Nanobody design against an Immunity protein 30 domain-containing protein

A tryptophan on a helix, with a glycine and a histidine for neighbours, marked the site on the target, an Immunity protein 30 domain-containing protein from Bacteroidota. Every structure, gain, loss and tie described here was computed rather than measured.

Target sequence, possibly a single domain: MDIETLVQRLNAINPNDESLYEVDAIIALLNNLDVHEAKKAIEPLLKIFERLDEGHYDGVLWSIIHGIEGLKEYEDDLIVSVNRCPNEYNLLMINRILNSGQRTFKSTDYLSLLQDLHRDNKLSPYLKGEIGDYIDRHS

Starting nanobody (VHH): EVQLVESGGGLVQPGRSLTLSCAASGFTVSDAFMGWYRQAPGKQRELVAAIYGEYINYADSVKGRFTISRDNAKNSIYLQMNSLRPEDTALYYCAADTMDTGGKYWGQGTQVTVSS

Predicted structure:
């Protein structure tokens, strides 16, 4: 199965219904591809988080985190995703980068990015609470 | 300090069973994404089974034969391996992801050899 078909399947996932459980099979198929081709799935995988209802929890969402991290070189796509649609999971991935000791990527300082988001009046109190916790951890 | 210690590997005949154990310290297994991975000589490490909360996932090659479980009182995870095949021969690793408080950690590995 080619990467374009796998990307179409990822884009069709509604993370708020049963189609989310297809993601494990898709990630397994990505592992059979050349890594350069498989990296094309990073943005579609991040967009699943962008469609997720706030506060929705499912252990399979961690397969997405692990899938993206395992592909490597995801930081550009992650920063774009956070700026486009900050959410529980892409912000958690920023926190995980900070946990590893990486403070910057190119022109982006991760702590500054979180601080800017924390000041954004459009974000929910729930999400601002999560961001505040990450800021406190790394300040 | 996070530590993962695997045990229970060995040499077994095809069709037999083994139980692998992974004792964790430095974190609580019920708060972590836990998994079993394996690596055969000359091959890449692959996921065998994962457990987090009520979420459980298996590699297709082991579905119906292997069972992952968690014992919170012993802060441990297990892998029950039934109907073992020569292709299950590998170094088996316990792995933990401590989620928002840390990163990914690996045990030293335990060898499983299924001789045909």
């Amino acid at each position: 199965m080619d990467i374009e078909t796998l990307v179409q399947r990822l884009n069709a996932i509604n993370p708020n219904d049963e189609s989310l459980y297809e993601v494990d099979a898709i990630i397994a198929l990505l592992n059979n591809l050349d890594v350069h081709e498989a990296k094309k799935a990073i943005e579609p995988l991040l967009k699943i988080f962008e469609r997720l209802d706030e506060g929705h929890y499912d252990g399979v969402l961690w397969s997405i985190i692990h899938g993206i991290e395992g592909l490597k070189e995801y930081e550009d796509d992650l920063i774009v995703s956070v700026n486009r649609c900050p959410n529980e999971y892409n912000l958690l991935m920023i926190n995980r980068i900070l946990n590893s000791g990486q403070r910057t990527f190119k022109s982006t300082d991760y702590l500054s990015l979180l601080q800017d988001l924390h000041r954004d009046n459009k974000l929910s109190p729930y999400l601002k609470g999560e961001i505040g916790d990450y800021i406190d951890r790394h300040s | 300090e996070v530590q993962l210690v695997e045990s229970g590997g060995g040499l077994v005949q095809p069709g037999r069973s083994l139980t692998l154990s992974c004792a964790a310290s430095g974190f609580t297994v019920s708060d972590a994404f836990m998994g079993w991975y394996r690596q055969a000589p000359g091959k890449q490490r692959e996921l065998v089974a994962a457990i987090y909360g009520e979420y459980i996932n298996y590699a297709d090659s082991v579905k119906g034969r292997f069972t992952i479980s968690r014992d919170n009182a012993k802060n441990s995870i297990y892998l029950q391996m039934n109907s073992l095949r020569p292709e299950d021969t590998a170094l088996y690793y316990c792995a933990a992801d401590t989620m928002d408080t840390g990163g990914k950690y690996w045990g030293q590995g335990t060898q499983v050899t299924v001789s045909s």

Numbering ran sequentially along each chain, without an antibody scheme. At the start, the binder's Phe33 in CDR1 rested against that tryptophan, Trp62, and against target His66. In CDR2, Tyr52 and Tyr55 lay over the surface around target Gly59, and Asn57 touched target Asp24. CDR3 reached across Trp62 toward target Asn95, Arg96 and Asn99.

The first step, F33Y/K104T, scored far above the starting design. Binder Tyr33 kept the ring contacts with target Trp62 and His66 and added Gly59. In CDR3, Lys104 had lacked a steady partner, whereas Thr104 hydrogen-bonded to target Arg96, and the backbone of binder Thr101 gained bonds to target Asn95 and Asn99. Removing a positive charge near an arginine may have helped, though the two replacements were not separated here. Both were carried forward.

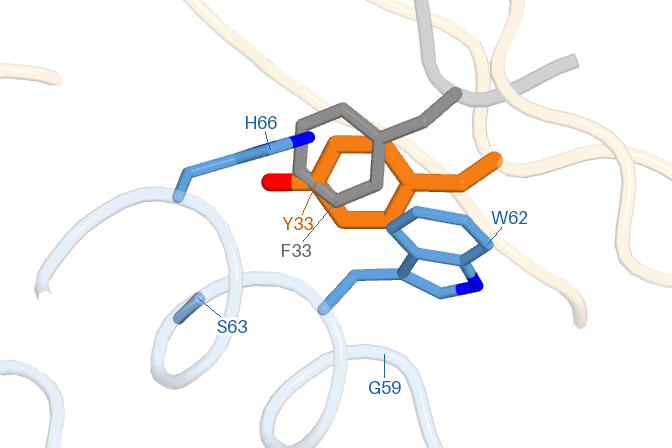
F33Y beside target Gly59, Trp62, Ser63 and His66, with the old side chain gray, the new one orange and the target's residues blue. These views use one predicted model apiece and draw its polar contacts as dashes; some don't hold up in repeat predictions, and the text doesn't count them.

With D97N/T98Y, the modelled interaction became much weaker than in the best design so far. Binder Asn97 still touched target Trp62 and hydrogen-bonded to His66, but a neutral amide could not keep the aspartate's salt bridge to target Arg96. Binder position 98 only grazed Trp62 with either side chain. The lost charge may have contributed, as may the bulk added to CDR3.

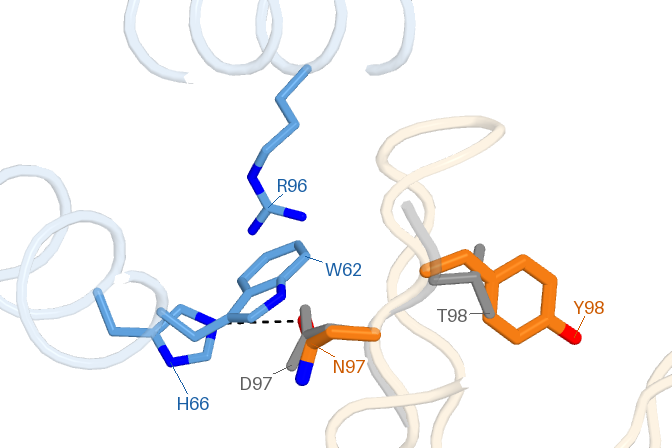
D97N and T98Y with target Trp62, His66 and Arg96.

N57V/D100R scored far below the best design so far. Valine gave up binder Asn57's contact with target Asp24. In CDR3, Asp100 had made a backbone hydrogen bond to target Arg137, while Arg100 merely brushed target Tyr134. Binder Tyr52 and Met99 also came away from Trp62, suggesting a disturbance that spread beyond the replaced residues.

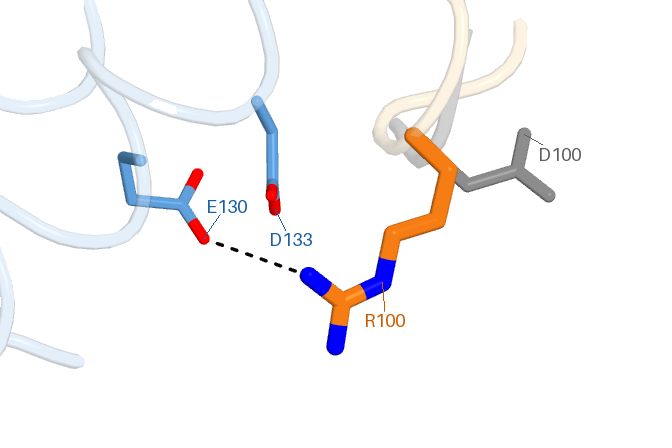
D100R with target Glu130 and Asp133.

T98S/G103A left the modelled interaction about the same. Before and after, binder position 98 made only glancing contact with target Trp62, as did position 103 with target Arg96 and Asn99. Removing one methyl group and adding another apparently mattered little at these loosely engaged positions, and neither replacement was kept.

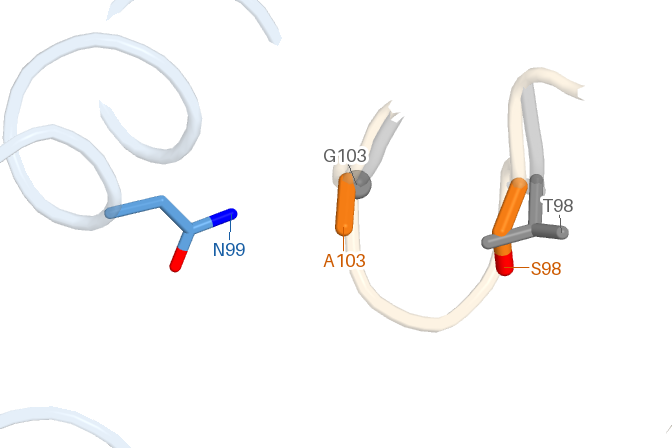
G103A and T98S with target Asn99.

The next step, Y33N/D97F, scored far below the best design so far. It removed both the binder's ring over target Gly59, Trp62 and His66 and the carboxylate that engaged target His66 and Arg96. The variant could not be placed reliably on the target, so its new contacts were unknown.

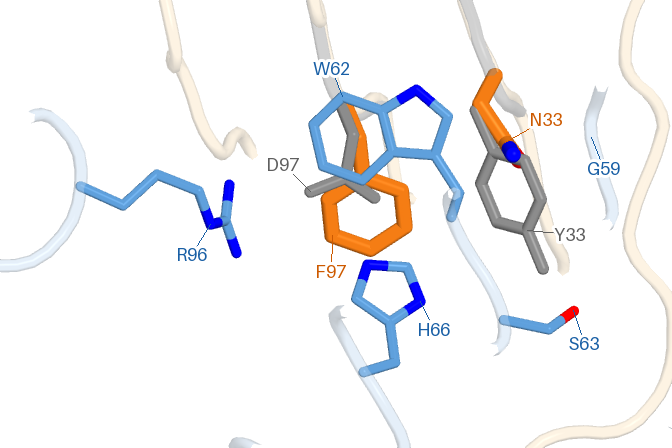
D97F and Y33N laid onto the earlier design's pose, with target Gly59, Trp62, Ser63, His66 and Arg96.

Y52I/Y55F made the modelled interaction much weaker. Binder Tyr52 had covered target Asp58, Gly59 and Trp62, and Tyr55 had hydrogen-bonded to target Asp24 and Ser63. Phenylalanine lacked the hydroxyl for such bonds, a possible cause, but no dependable arrangement emerged from which to judge either replacement.

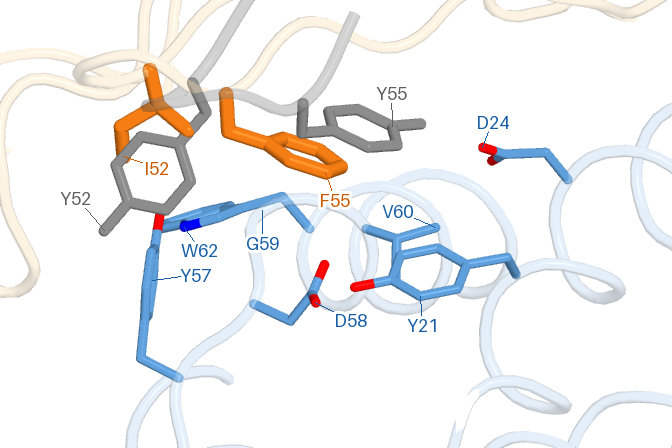
Y55F and Y52I with target Tyr21, Asp24, Asp58, Gly59, Val60 and Trp62.

Y55T/D97M fell far below the best design so far. The nanobody sat differently, with its Thr55 just reaching target Asn32 and its Met97 against target Tyr21. The old bonds from these positions to target Asp24, Ser63, His66 and Arg96 were gone. Losing polar anchors in two loops at once plausibly let the binder shift.

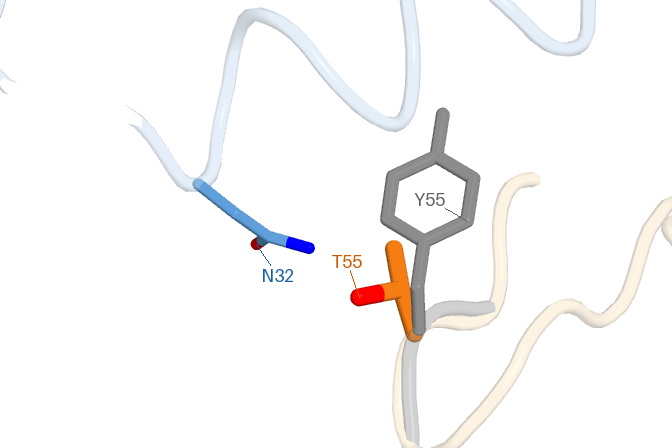
Y55T near target Asn32, with the old binder laid onto the new pose.

The single replacement Y33I greatly weakened the modelled interaction. No trustworthy placement was found, but this time the loss belonged to one binder position. Isoleucine was hydrophobic too, so the surface formed by target Gly59, Trp62 and His66 seemed to call specifically for a flat ring, which could lie close against glycine backbone and aromatic side chains.

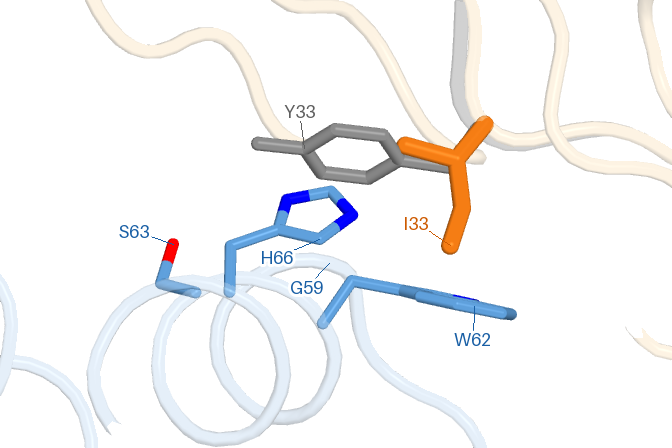
Y33I laid onto the earlier design's pose, with target Gly59, Trp62, Ser63 and His66.

G103D scored above the best design so far. Where the binder's glycine had hardly met target Arg96 and Asn99, Asp103 hydrogen-bonded to Asn99 and formed a salt bridge with target Arg137. Binder Asp100 lost its backbone bond to that arginine, but a carboxylate facing this basic patch apparently more than compensated. The replacement was carried forward with F33Y/K104T.

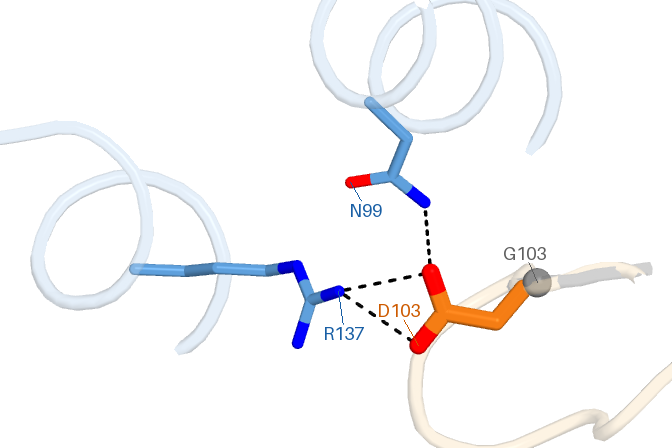
G103D with target Asn99 and Arg137.

After Y33S, the modelled interaction was much weaker. Binder Ser33 still touched target Trp62 and made hydrogen bonds to target Tyr57 and the Gly59 backbone, but it did not reach His66. CDR2 also rearranged, with Tyr52 taking over Tyr55's bond to target Ser63. The new polar contacts seemed a poor substitute for the broad face of a ring.

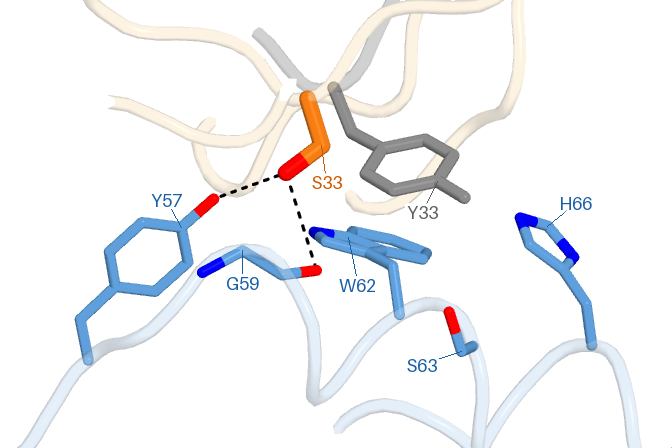
Y33S with target Tyr57, Gly59, Trp62, Ser63 and His66.

N57T/M99Q scored below the best design so far. Binder Met99 had nestled among target Tyr57, Trp62, Tyr89 and Leu92. Glutamine stayed against Tyr57 and hydrogen-bonded to Trp62 and Tyr89, but lost Leu92. Meanwhile, binder Thr57 kept only a faint contact with target Asp24. Either an amide in a largely hydrophobic patch or the loosened CDR2 contact could have accounted for the drop.

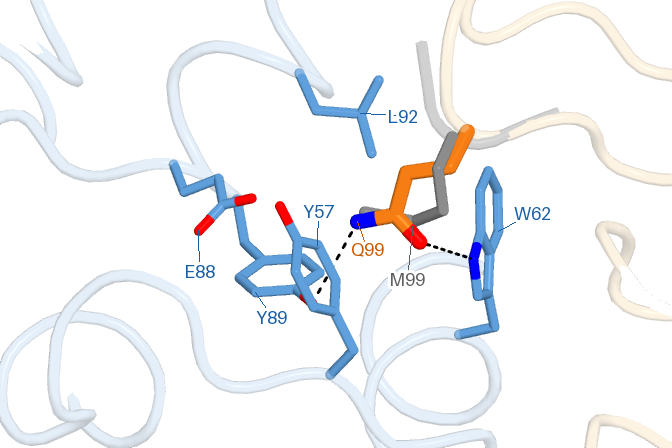
M99Q with target Tyr57, Trp62, Glu88, Tyr89 and Leu92.

Y55H/T104R gave a much weaker modelled interaction. Binder His55 turned to target Tyr21, giving up the tyrosine's bonds to Asp24 and Ser63, although binder Tyr52 picked up Asp24. Binder Arg104 engaged target His66 in place of the threonine's partner, Arg96, perhaps because the two arginines repelled each other.

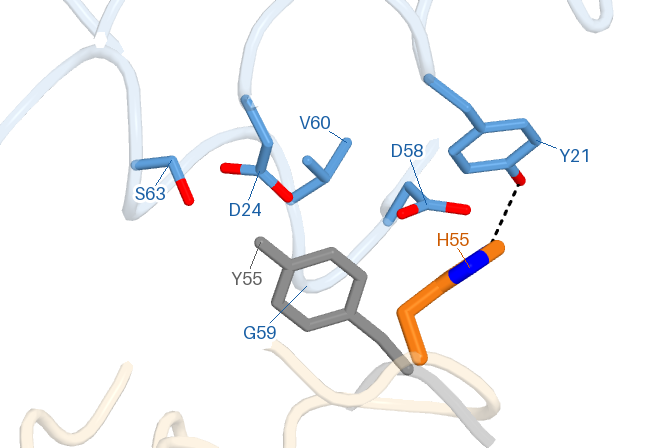
Y55H with target Tyr21, Asp24, Asp58, Gly59, Val60 and Ser63.

Y55H/D103E scored about level with the best design so far and was not adopted. Binder His55 again leaned on target Tyr21, while binder Tyr52 and Tyr33 bonded to target Asp24 and Ser63 respectively, possibly covering for the missing tyrosine. Binder Glu103 held target Asn99 but not Arg137, and binder Asp97 lost its salt bridge to Arg96. The contacts did not explain why losing both bridges cost so little. Since histidine was tolerated here, T104R became the likelier cause of the previous drop.

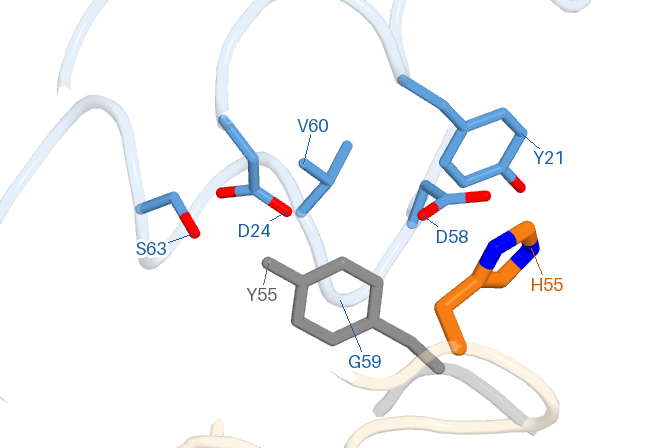
Y55H among target Tyr21, Asp24, Asp58, Gly59, Val60 and Ser63.

M99I made no appreciable difference to the modelled interaction. Of the methionine's partners, target Tyr57, Trp62, Tyr89 and Leu92, binder Ile99 retained only Trp62. A hydrophobic contact with the tryptophan thus appeared sufficient at this position. Methionine stayed in the design.

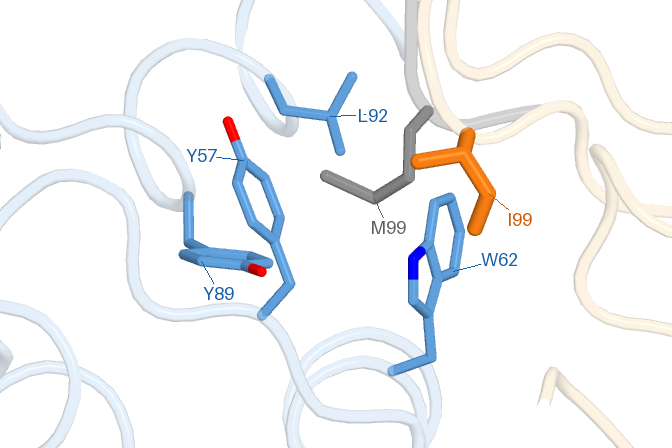
M99I with target Tyr57, Trp62, Tyr89 and Leu92.

M99D/G102A scored far below the best design so far. Binder Asp99 only skimmed target Trp62, Leu92 and Asn95. Binder Ala102 rested on target Asn99 and Ser100 without the glycine's backbone bond to Arg96, and neighbouring Asp103 lost its hold on target Asn99 and Arg137. A charge in the hydrophobic patch, a less flexible loop, or both may have displaced this part of CDR3.

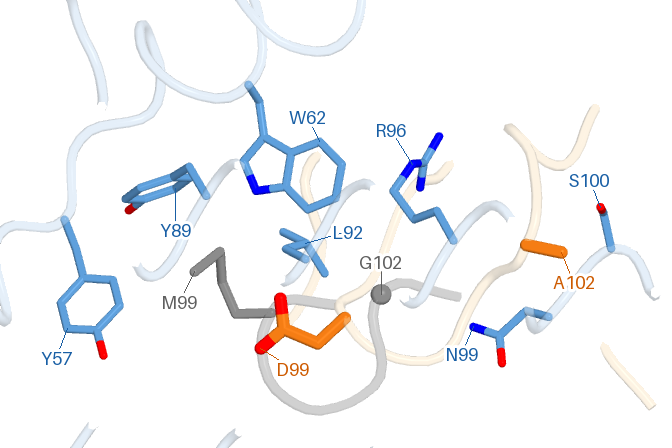
M99D and G102A with target Tyr57, Trp62, Tyr89, Leu92, Arg96, Asn99 and Ser100.

With Y52L/T98L, the modelled interaction became stronger. Binder Leu52 kept the tyrosine's contact with target Gly59 but not Asp58, and Leu98, like the threonine, scarcely reached target Trp62. Binder Met99 also drew away from target Tyr89 and Leu92. These contacts offered no explanation for the gain, and neither replacement could be credited alone. Both were carried forward.

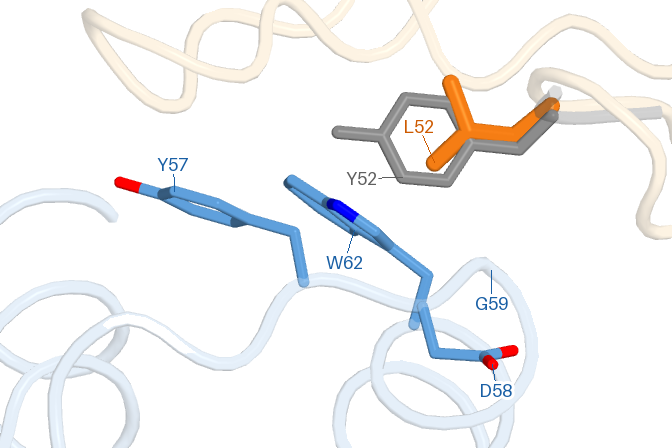
Y52L with target Tyr57, Asp58, Gly59 and Trp62.

Y33F/D103G, which restored two starting residues, roughly tied with the best design so far. Binder Phe33 covered target Gly59 and Trp62 but not His66, and Gly103 gave up the bonds to target Asn99 and Arg137. New contacts elsewhere, including a backbone bond from binder Asp31 to target Tyr57, may have offset this. In this setting neither the hydroxyl nor the carboxylate looked essential, though Tyr33 and Asp103 were retained.

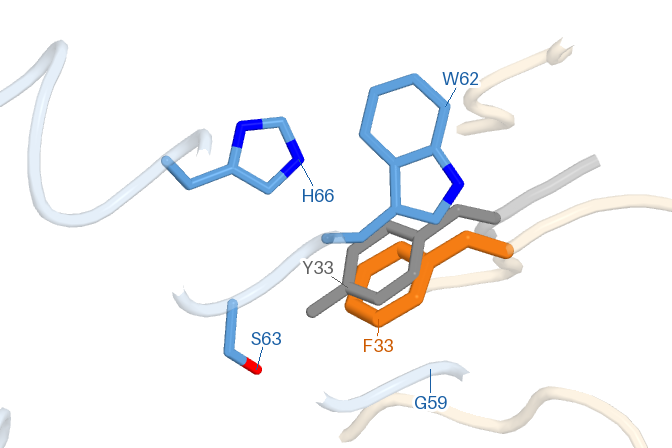
Y33F with target Gly59, Trp62, Ser63 and His66.

Y33Q/Y55Q left the modelled interaction far weaker. Binder Gln33 touched target Gly59 and Trp62 but not His66. Binder Gln55 bonded to target Asp58, abandoning the tyrosine's contacts with Tyr21, Asp24, Gly59, Val60 and Ser63. Binder Asn57 and Asp97 also lost their links to target Asp24 and Arg96, respectively. Flexible amides presumably could not supply the surface of the two rings.

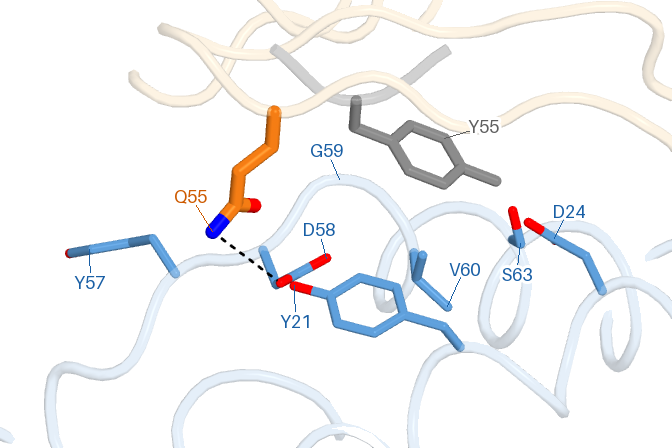
Y55Q with target Tyr21, Asp24, Asp58, Gly59, Val60 and Ser63.

The best design overall carried F33Y/Y52L/T98L/G103D/K104T. It scored far above the start, and its interface was predicted with confidence.

Final sequence: EVQLVESGGGLVQPGRSLTLSCAASGFTVSDAYMGWYRQAPGKQRELVAAILGEYINYADSVKGRFTISRDNAKNSIYLQMNSLRPEDTALYYCAADLMDTGDTYWGQGTQVTVSS

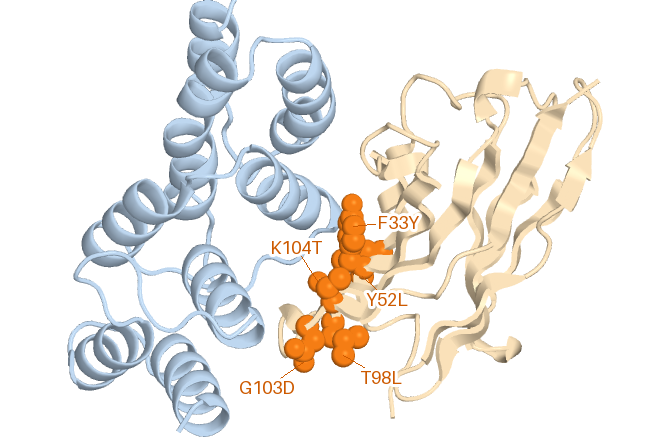
The whole final complex, with the target pale blue, the binder pale orange and the side chains that differ from the start as orange spheres.

Taken together, the predictions favored an aromatic ring at binder position 33, tyrosine or phenylalanine, over target Gly59 and Trp62. In CDR2 they favored Tyr55 bonding to target Asp24 and Ser63, although histidine passed when other binder residues took over both bonds. Asn57 against target Asp24 was replaced only in pairs that lost ground. Binder position 52 needed no ring, as leucine did well there in company with Leu98.

In CDR3, the favored pattern was Asp97 toward target His66 and Arg96, methionine or isoleucine at 99 near Trp62, and Thr104 bonding to Arg96. The backbone of binder Thr101 and Gly102 held the target helix bearing Asn95, Arg96 and Asn99, and binder Asp103 was a helpful but not indispensable partner for target Arg137. The predictions argued most directly against a non-aromatic residue at binder position 33. On the less certain evidence of paired replacements, they also disfavored replacing the binder's Asp97 or Gly102, a polar or charged residue at 99, and arginine at 100 or 104.